Target, a sulfurtransferase from Pseudomonadota: MVPGRGRGVETVSDESSQLYVAGEPISLDAEGFLVDREHWFPEVAEALADRDGVQLGEDHWWLIEFVRDHHARYGNPPLMRVVVAEYRKRRPDSRGSRDLYRLFPDGPVREACRYGGLPKPDWCI

Starting nanobody, numbered sequentially along the chain: EVQLQESGGGLVQAGGSLRLSCAASGRISRFLYMGWFRQAPGKEREFVAEIGVLAGDTYYADSVKGRFTISRDNAKNTVYLQMNSLKPEDTAVYYCAAARWTPGEYDYWGQGTQVTVSS

A model of the two together, with the target as the first chain:
């Protein structure tokens, strides 16, 4: 319920911030994760990626959707080796984790969870 | 308010083809998944096809694999169902559905379009 401020986002590295997406206030923690996961919708992912200079393509969306589905089913993020195995089914000539880190330099599972409105993975600081 | 509008239904002879369209409109029209369901008289609604609108992956019911193709045009916020080699058992009202969060959890539904396949 906290209203937004300024021109959509006011961000300080060690404070919570607001992001406005399609007129909806989205609260973020200091690391850029959603505080309230039920406020997520696809444009939120695009807005977060835009702040990072990342253009979300089909492979980005695949992983974002994969981690969201995994979380809905099991309550946790998938292991990286599971992600790599599933990604190779989609892209058989993939170089595995290297291609995933090219898509998400700060960590494929971590960033897919962040863009997907999910909690930060426990094993990913 | 989100609205899904189906079109392209009609009467066709067995072996023929139809192409259904589903245009999404409204204030927030971006979805993760869109799909087609169908319901014949006296039967439960059944899954036909689904596409990850953003990721591009597709899934089909076994009964339509190889005959139906789901596709998308993101610039038009529209998904299509190309239905080839139609059979009388494909006769049904076809519904478009959309999900913002999770596949299989469709939040929005169209009003439906009738497809009738004559033998």
């Amino acid at each position: 319920m906290v209203p937004g401020r300024g021109r959509g986002v006011e961000t300080v590295s060690d404070e919570s911030s607001q992001l406005y997406v399609a007129g909806e206030p989205i609260s973020l923690d200091a690391e850029g994760f959603l505080v309230d996961r039920e406020h997520w919708f696809p444009e939120v992912a695009e807005a977060l990626a835009d702040r990072d200079g990342v253009q979300l393509g089909e492979d980005h969306w695949w992983l974002i959707e994969f981690v969201r589905d995994h979380h809905a089913r099991y309550g946790n993020p998938p292991l990286m080796r599971v992600v790599v195995a599933e990604y190779r089914k989609r892209r058989p000539d993939s170089r595995g984790s290297r291609d995933l880190y090219r898509l998400f330099p700060d960590g494929p599972v971590r960033e897919a969870c962040r863009y997907g409105g999910l909690p930060k993975p426990d094993w990913c600081i | 308010e989100v609205q899904l509008q189906e079109s392209g239904g009609g009467l066709v002879q067995a072996g023929g083809s139809l192409r259904l369209s589903c245009a999404a409109s409204g204030r927030i029209s971006r979805f993760l998944y869109m799909g087609w369901f169908r319901q014949a008289p006296g039967k439960e609604r059944e899954f036909v096809a689904e596409i990850g609108v953003l990721a591009g992956d597709t899934y089909y019911a076994d009964s339509v694999k190889g005959r139906f193709t789901i596709s998308r045009d993101n610039a038009k916020n529209t998904v299509y169902l190309q239905m080839n080699s139609l059979k009388p058992e494909d006769t049904a009202v076809y519904y478009c559905a959309a999900a913002r969060w999770t596949p299989g959890e469709y939040d929005y539904w169209g009003q439906g379009t009738q497809v009738t396949v004559s033998s």

All structures and binding effects described here were computed, and none is an experimental finding.

## Round 1: Asparagine at 32

The first edit was L to N at position 32 in CDR1, where leucine lay against target W40, P42 and E65. The variant ranked lower than the starting design, which remained the template. It could not be placed reliably on the target, possibly because a small polar amide replaced leucine's nonpolar contacts poorly.

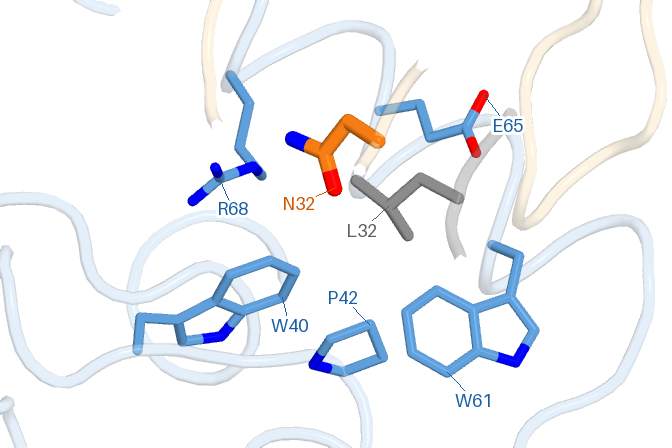
L to N at position 32, with the old side chain gray, the new one orange, and target W40, P42, W61, E65 and R68 blue. Dashes in these pictures mark polar contacts in a single prediction; a bond that most other predictions lack is treated as absent in the text.

## Round 2: Histidine at 32

L to H at position 32 replaced the same leucine beside target W40, P42 and E65. The predicted effect was negative. No dependable binding mode emerged, suggesting that histidine was also too polar for this patch.

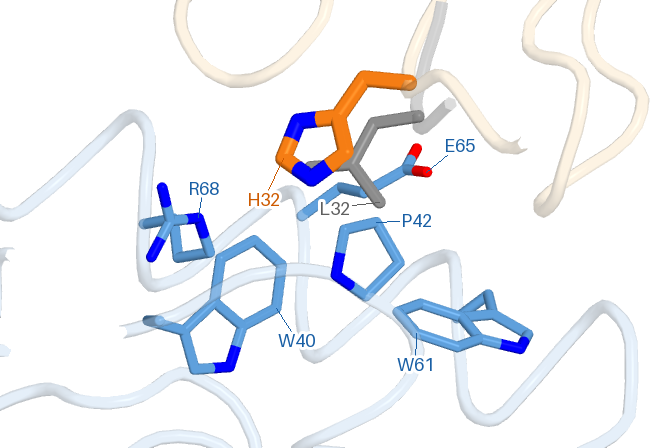
L to H at position 32, with target W40, P42, W61, E65 and R68.

## Round 3: Valine at 32

L to V at position 32 shortened the side chain facing target W40, P42 and E65. The ranking hardly moved, and leucine was retained. Valine touched only target E65; binder Y33 and R100 lost contacts, while binder L54 reached target P42. Hydrophobic character may have made the smaller residue tolerable.

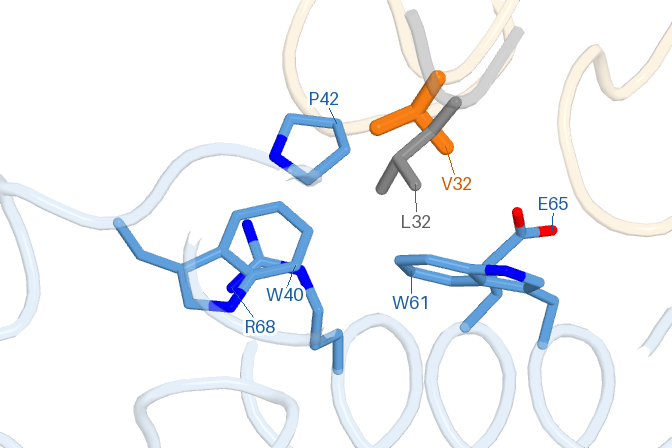
L to V at position 32, with target W40, P42, W61, E65 and R68.

## Round 4: Isoleucine at 54

In CDR2, L to I at position 54 altered a residue resting on target W61. This design ranked lower than the template. Its placement was uncertain, leaving no contacts to explain the cost of so conservative an edit.

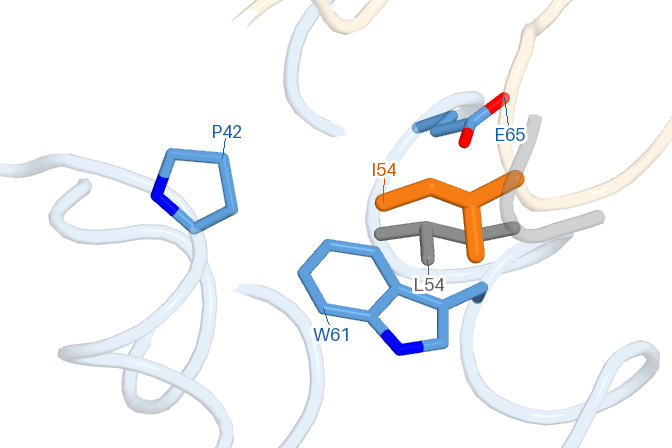
L to I at position 54, beside target P42, W61 and E65.

## Round 5: Proline at 55

A to P at position 55 replaced a CDR2 alanine that nestled against target W61 and W62 and hydrogen-bonded through its backbone to target R90. A negative effect was predicted, with no well-defined complex. Proline's ring may have crowded the site or distorted the loop.

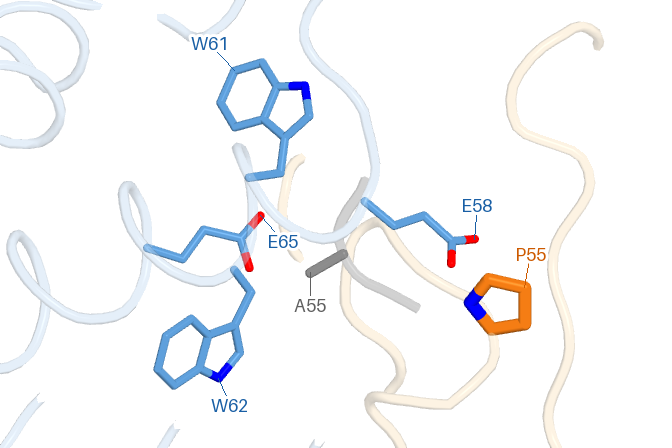
A to P at position 55, overlaid on the template's pose, with target E58, W61, W62 and E65.

## Round 6: Positions 30, 100 and 101

This round combined R to M at position 30 in CDR1 with R to Y at position 100 and W to D at position 101 in CDR3. Both arginines had touched target P42, forming salt bridges to target E46 and E43, respectively, while the tryptophan contacted target W40, F41 and R68.

The combination ranked lower and had no reliable placement. Removing two positive charges and adding a negative one probably suited this acidic surface poorly, although no single edit could be blamed.

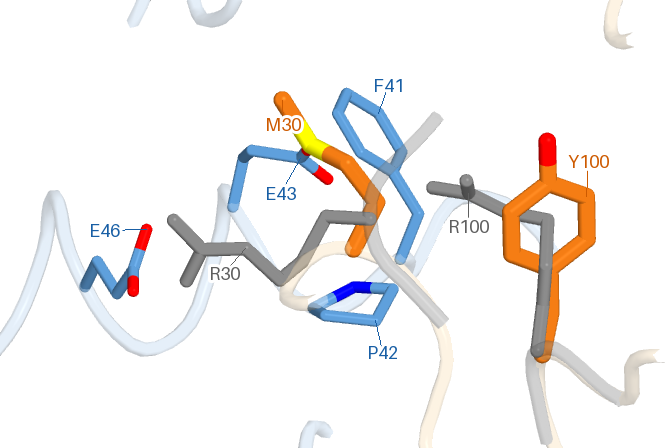
R to Y at position 100 and R to M at position 30, overlaid on the template's pose, with target F41, P42, E43 and E46.

## Round 7: Arginine at 103

P to R at position 103 changed a CDR3 residue that had no consistent contact with the target. The predicted effect was large and positive, and the variant became the template. The arginine formed a salt bridge with target D69, and binder S29 gained a hydrogen bond to target E43, although binder Y33 and R100 lost contacts. Better charge complementarity, or a loop freed from proline's constraint, may have been responsible.

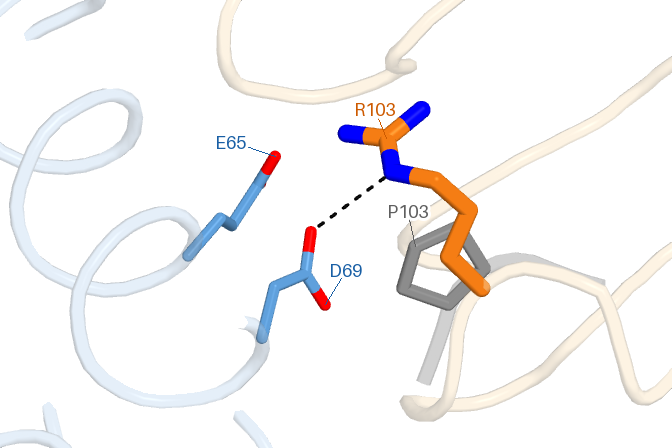
P to R at position 103, near target E65 and D69.

## Round 8: Arginine at 54

L to R at position 54 replaced the leucine lying on target W61. The design ranked higher and was carried forward. Arginine kept that contact, reached target P42 and formed a salt bridge with target E46, while binder R103 lost its bridge to target D69. The long side chain apparently preserved leucine's packing while extending a polar end toward the acidic surface.

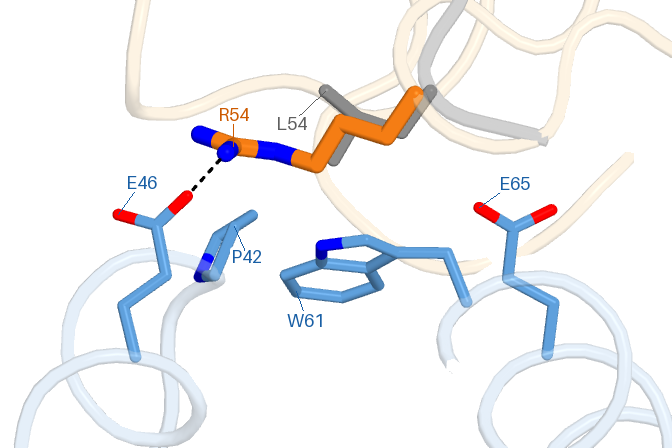
L to R at position 54, with target P42, E46, W61 and E65.

## Round 9: Tryptophan at 30

The edit was R to W at position 30, where arginine now touched target F41 and paired with target E43. The predicted effect was neutral, so the template stood. Tryptophan only grazed target E43, implying that the arginine's contacts contributed little.

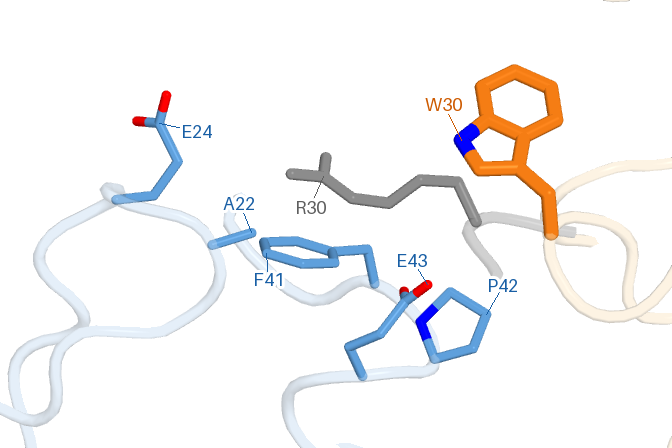
R to W at position 30, with target A22, E24, F41, P42 and E43.

## Round 10: Threonine at 57

D to T at position 57 replaced the CDR2 aspartate that formed a salt bridge with target R90. The variant ranked about level with the template and was not adopted. Threonine hydrogen-bonded to the same arginine, which may have compensated for the missing charge pair.

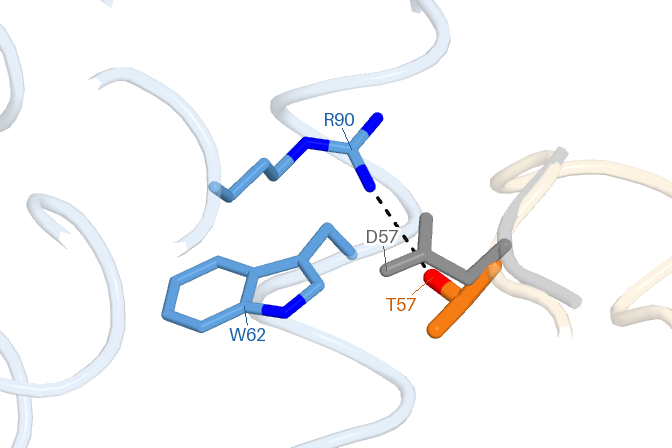
D to T at position 57, beside target W62 and R90.

## Round 11: Leucine at 55

A to L at position 55 enlarged the residue contacting target W61, W62 and R90. The result ranked far lower. Leucine exchanged those contacts for one with target E58, and binder D57 lost its salt bridge to target R90. The larger side chain probably could not fit where alanine had sat.

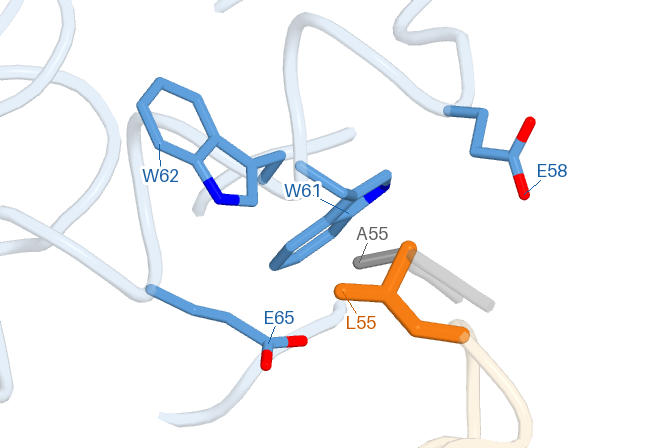
A to L at position 55, with target E58, W61, W62 and E65.

## Round 12: Tryptophan at 55

A to W at position 55 put an aromatic residue in place of the alanine beside target W61, W62 and R90. The predicted effect was strongly negative. No credible arrangement of the complex was found, again consistent with tight space at this position.

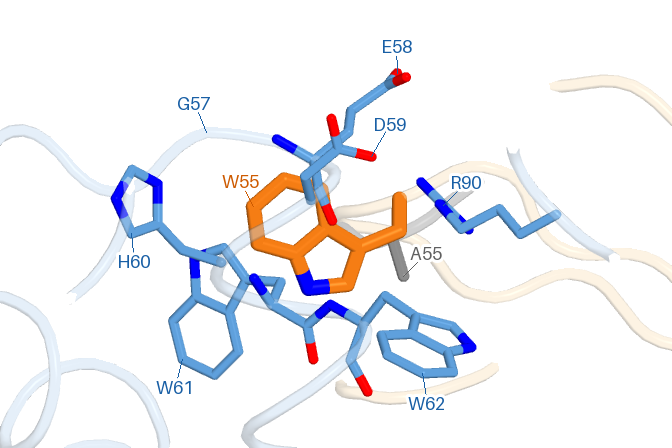
A to W at position 55, overlaid on the template's pose, with target residues including E58, W61, W62 and R90.

## Round 13: Lysine at 101

W to K at position 101 removed the CDR3 ring system covering target W40, F41 and P42. This variant ranked higher and became the template. Lysine lay against target W40 and hydrogen-bonded to the backbone of target E38 and W40, while its own backbone bonded to target R68. Binder R100 and R103 regained salt bridges to target E43 and D69, respectively, as binder S29 and R30 lost contacts. The added polar interactions plausibly outweighed the lost aromatic packing.

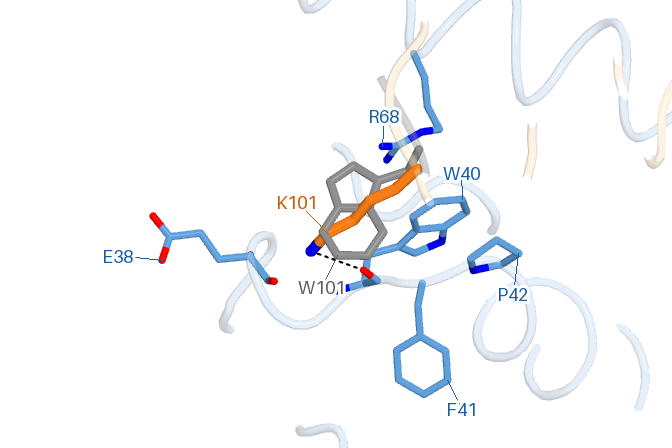
W to K at position 101, with target E38, W40, F41, P42 and R68.

## Round 14: Histidine at 54

R to H at position 54 replaced the arginine that touched target P42 and W61 and paired with target E46. No appreciable change was predicted, and arginine stayed. Histidine kept both packing contacts without the salt bridge, suggesting that spanning target P42 and W61 mattered more than the charge pair.

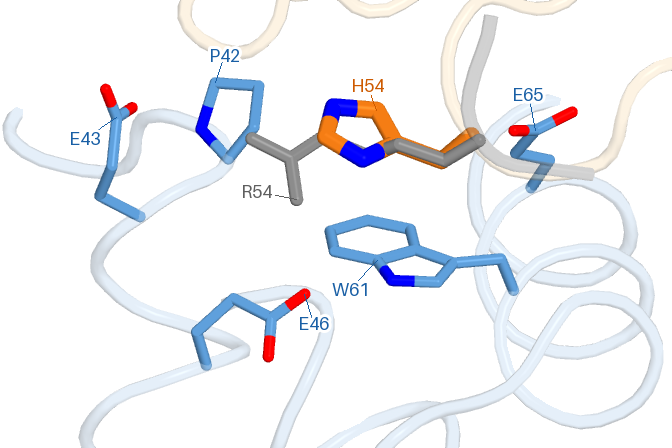
R to H at position 54, with target P42, E43, E46, W61 and E65.

## Round 15: Positions 54, 57 and 101

R to H at position 54, D to T at position 57 and K to Y at position 101 were made together. The arginine and aspartate had formed salt bridges with target E46 and R90, respectively, and the lysine had bonded to the target backbone at E38 and W40.

Their joint predicted effect was negative. Histidine and threonine made the same contacts as before, while tyrosine retained contact with target W40 and R68 but lacked lysine's bonds to the target backbone. Because the first two edits had been neutral separately, losing lysine was a plausible cause, though a cumulative effect was not excluded.

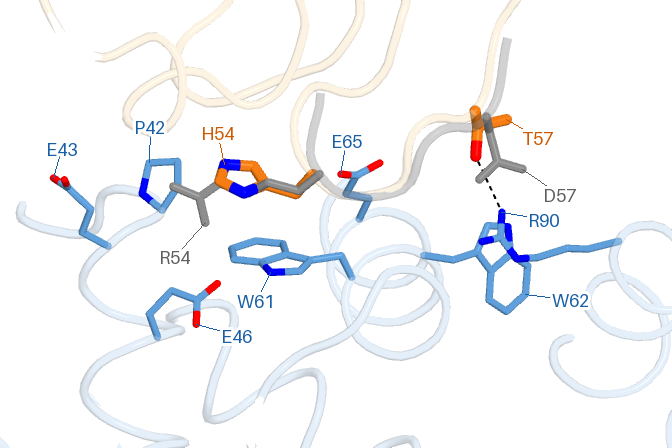
R to H at position 54 and D to T at position 57, with target residues including P42, E46, W61 and R90.

## Round 16: Lysine at 32

L to K at position 32 introduced a charge where leucine touched target W40, P42, W61 and E65. The design ranked far lower than the template. Lysine touched target E65 and formed a salt bridge with target D69, but the binder shifted, and its R54 switched from target E46 to E65. The new charge pairs apparently could not repay the loss of hydrophobic packing.

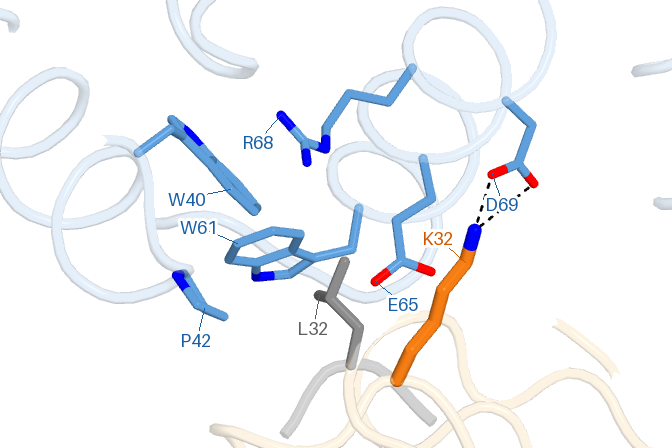
L to K at position 32, with target W40, P42, W61, E65, R68 and D69.

## Round 17: Positions 32, 33 and 52

The edits were L to Y at position 32 and Y to F at position 33 in CDR1, with G to S at position 52 in CDR2. The leucine had contacted target W40, P42, W61 and E65, the tyrosine had touched and hydrogen-bonded to target E65, and the glycine had no stable target partner.

The combination ranked higher and was adopted. Binder Y32 lay against target W40, P42 and E65 and added a hydrogen bond to target R68. Binder F33 still touched target E65, which now took a hydrogen bond from binder S52, although binder D57 sat close to its like charge. Retained packing with an added polar contact may explain the gain, but no edit was tested alone.

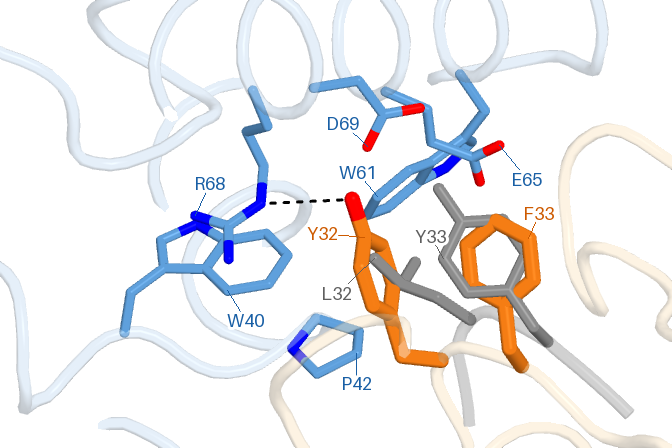
L to Y at position 32 and Y to F at position 33, with target W40, P42, W61, E65, R68 and D69.

## Final design and target preferences

The round 17 design was the best overall and ranked far higher than the start. Its new residues were Y32, F33, S52, R54, K101 and R103.

Final sequence: EVQLQESGGGLVQAGGSLRLSCAASGRISRFYFMGWFRQAPGKEREFVAEISVRAGDTYYADSVKGRFTISRDNAKNTVYLQMNSLKPEDTAVYYCAAARKTRGEYDYWGQGTQVTVSS

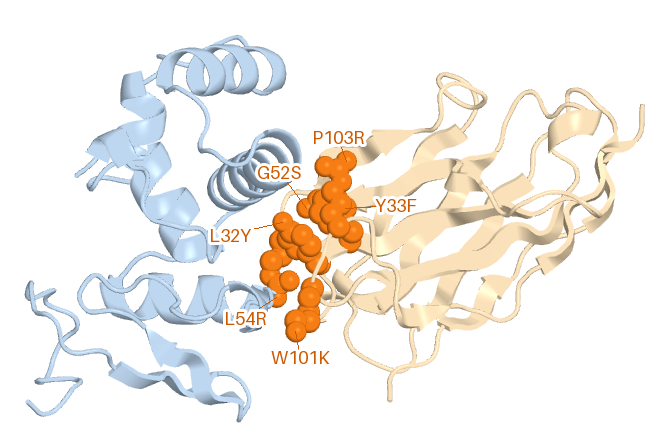
The final complex, with the target pale blue, the binder pale orange and side chains that differ from the start as orange spheres.

The predictions favored hydrophobic packing on target W40, P42, W61 and W62, bordered by basic residues. Binder position 32 suited a largely nonpolar side chain: leucine, valine or, alongside F33 and S52, tyrosine. Position 55 did best with small alanine, and position 54 with arginine or histidine against target W61. In CDR3, lysine was preferred at 101, bonding to the target backbone, and arginine at 103, near target D69.

Binder R72 and R100 paired with target E58 and E43, respectively, but their individual contributions were untested. Position 57 accepted either aspartate or threonine as a partner for target R90, and position 30 tolerated tryptophan. The predictions disfavored asparagine, histidine or lysine at 32, isoleucine at 54, and proline or bulky residues at 55. Even on this acidic surface, they favored added positive charge only where the packing at positions 32 and 55 was left in place.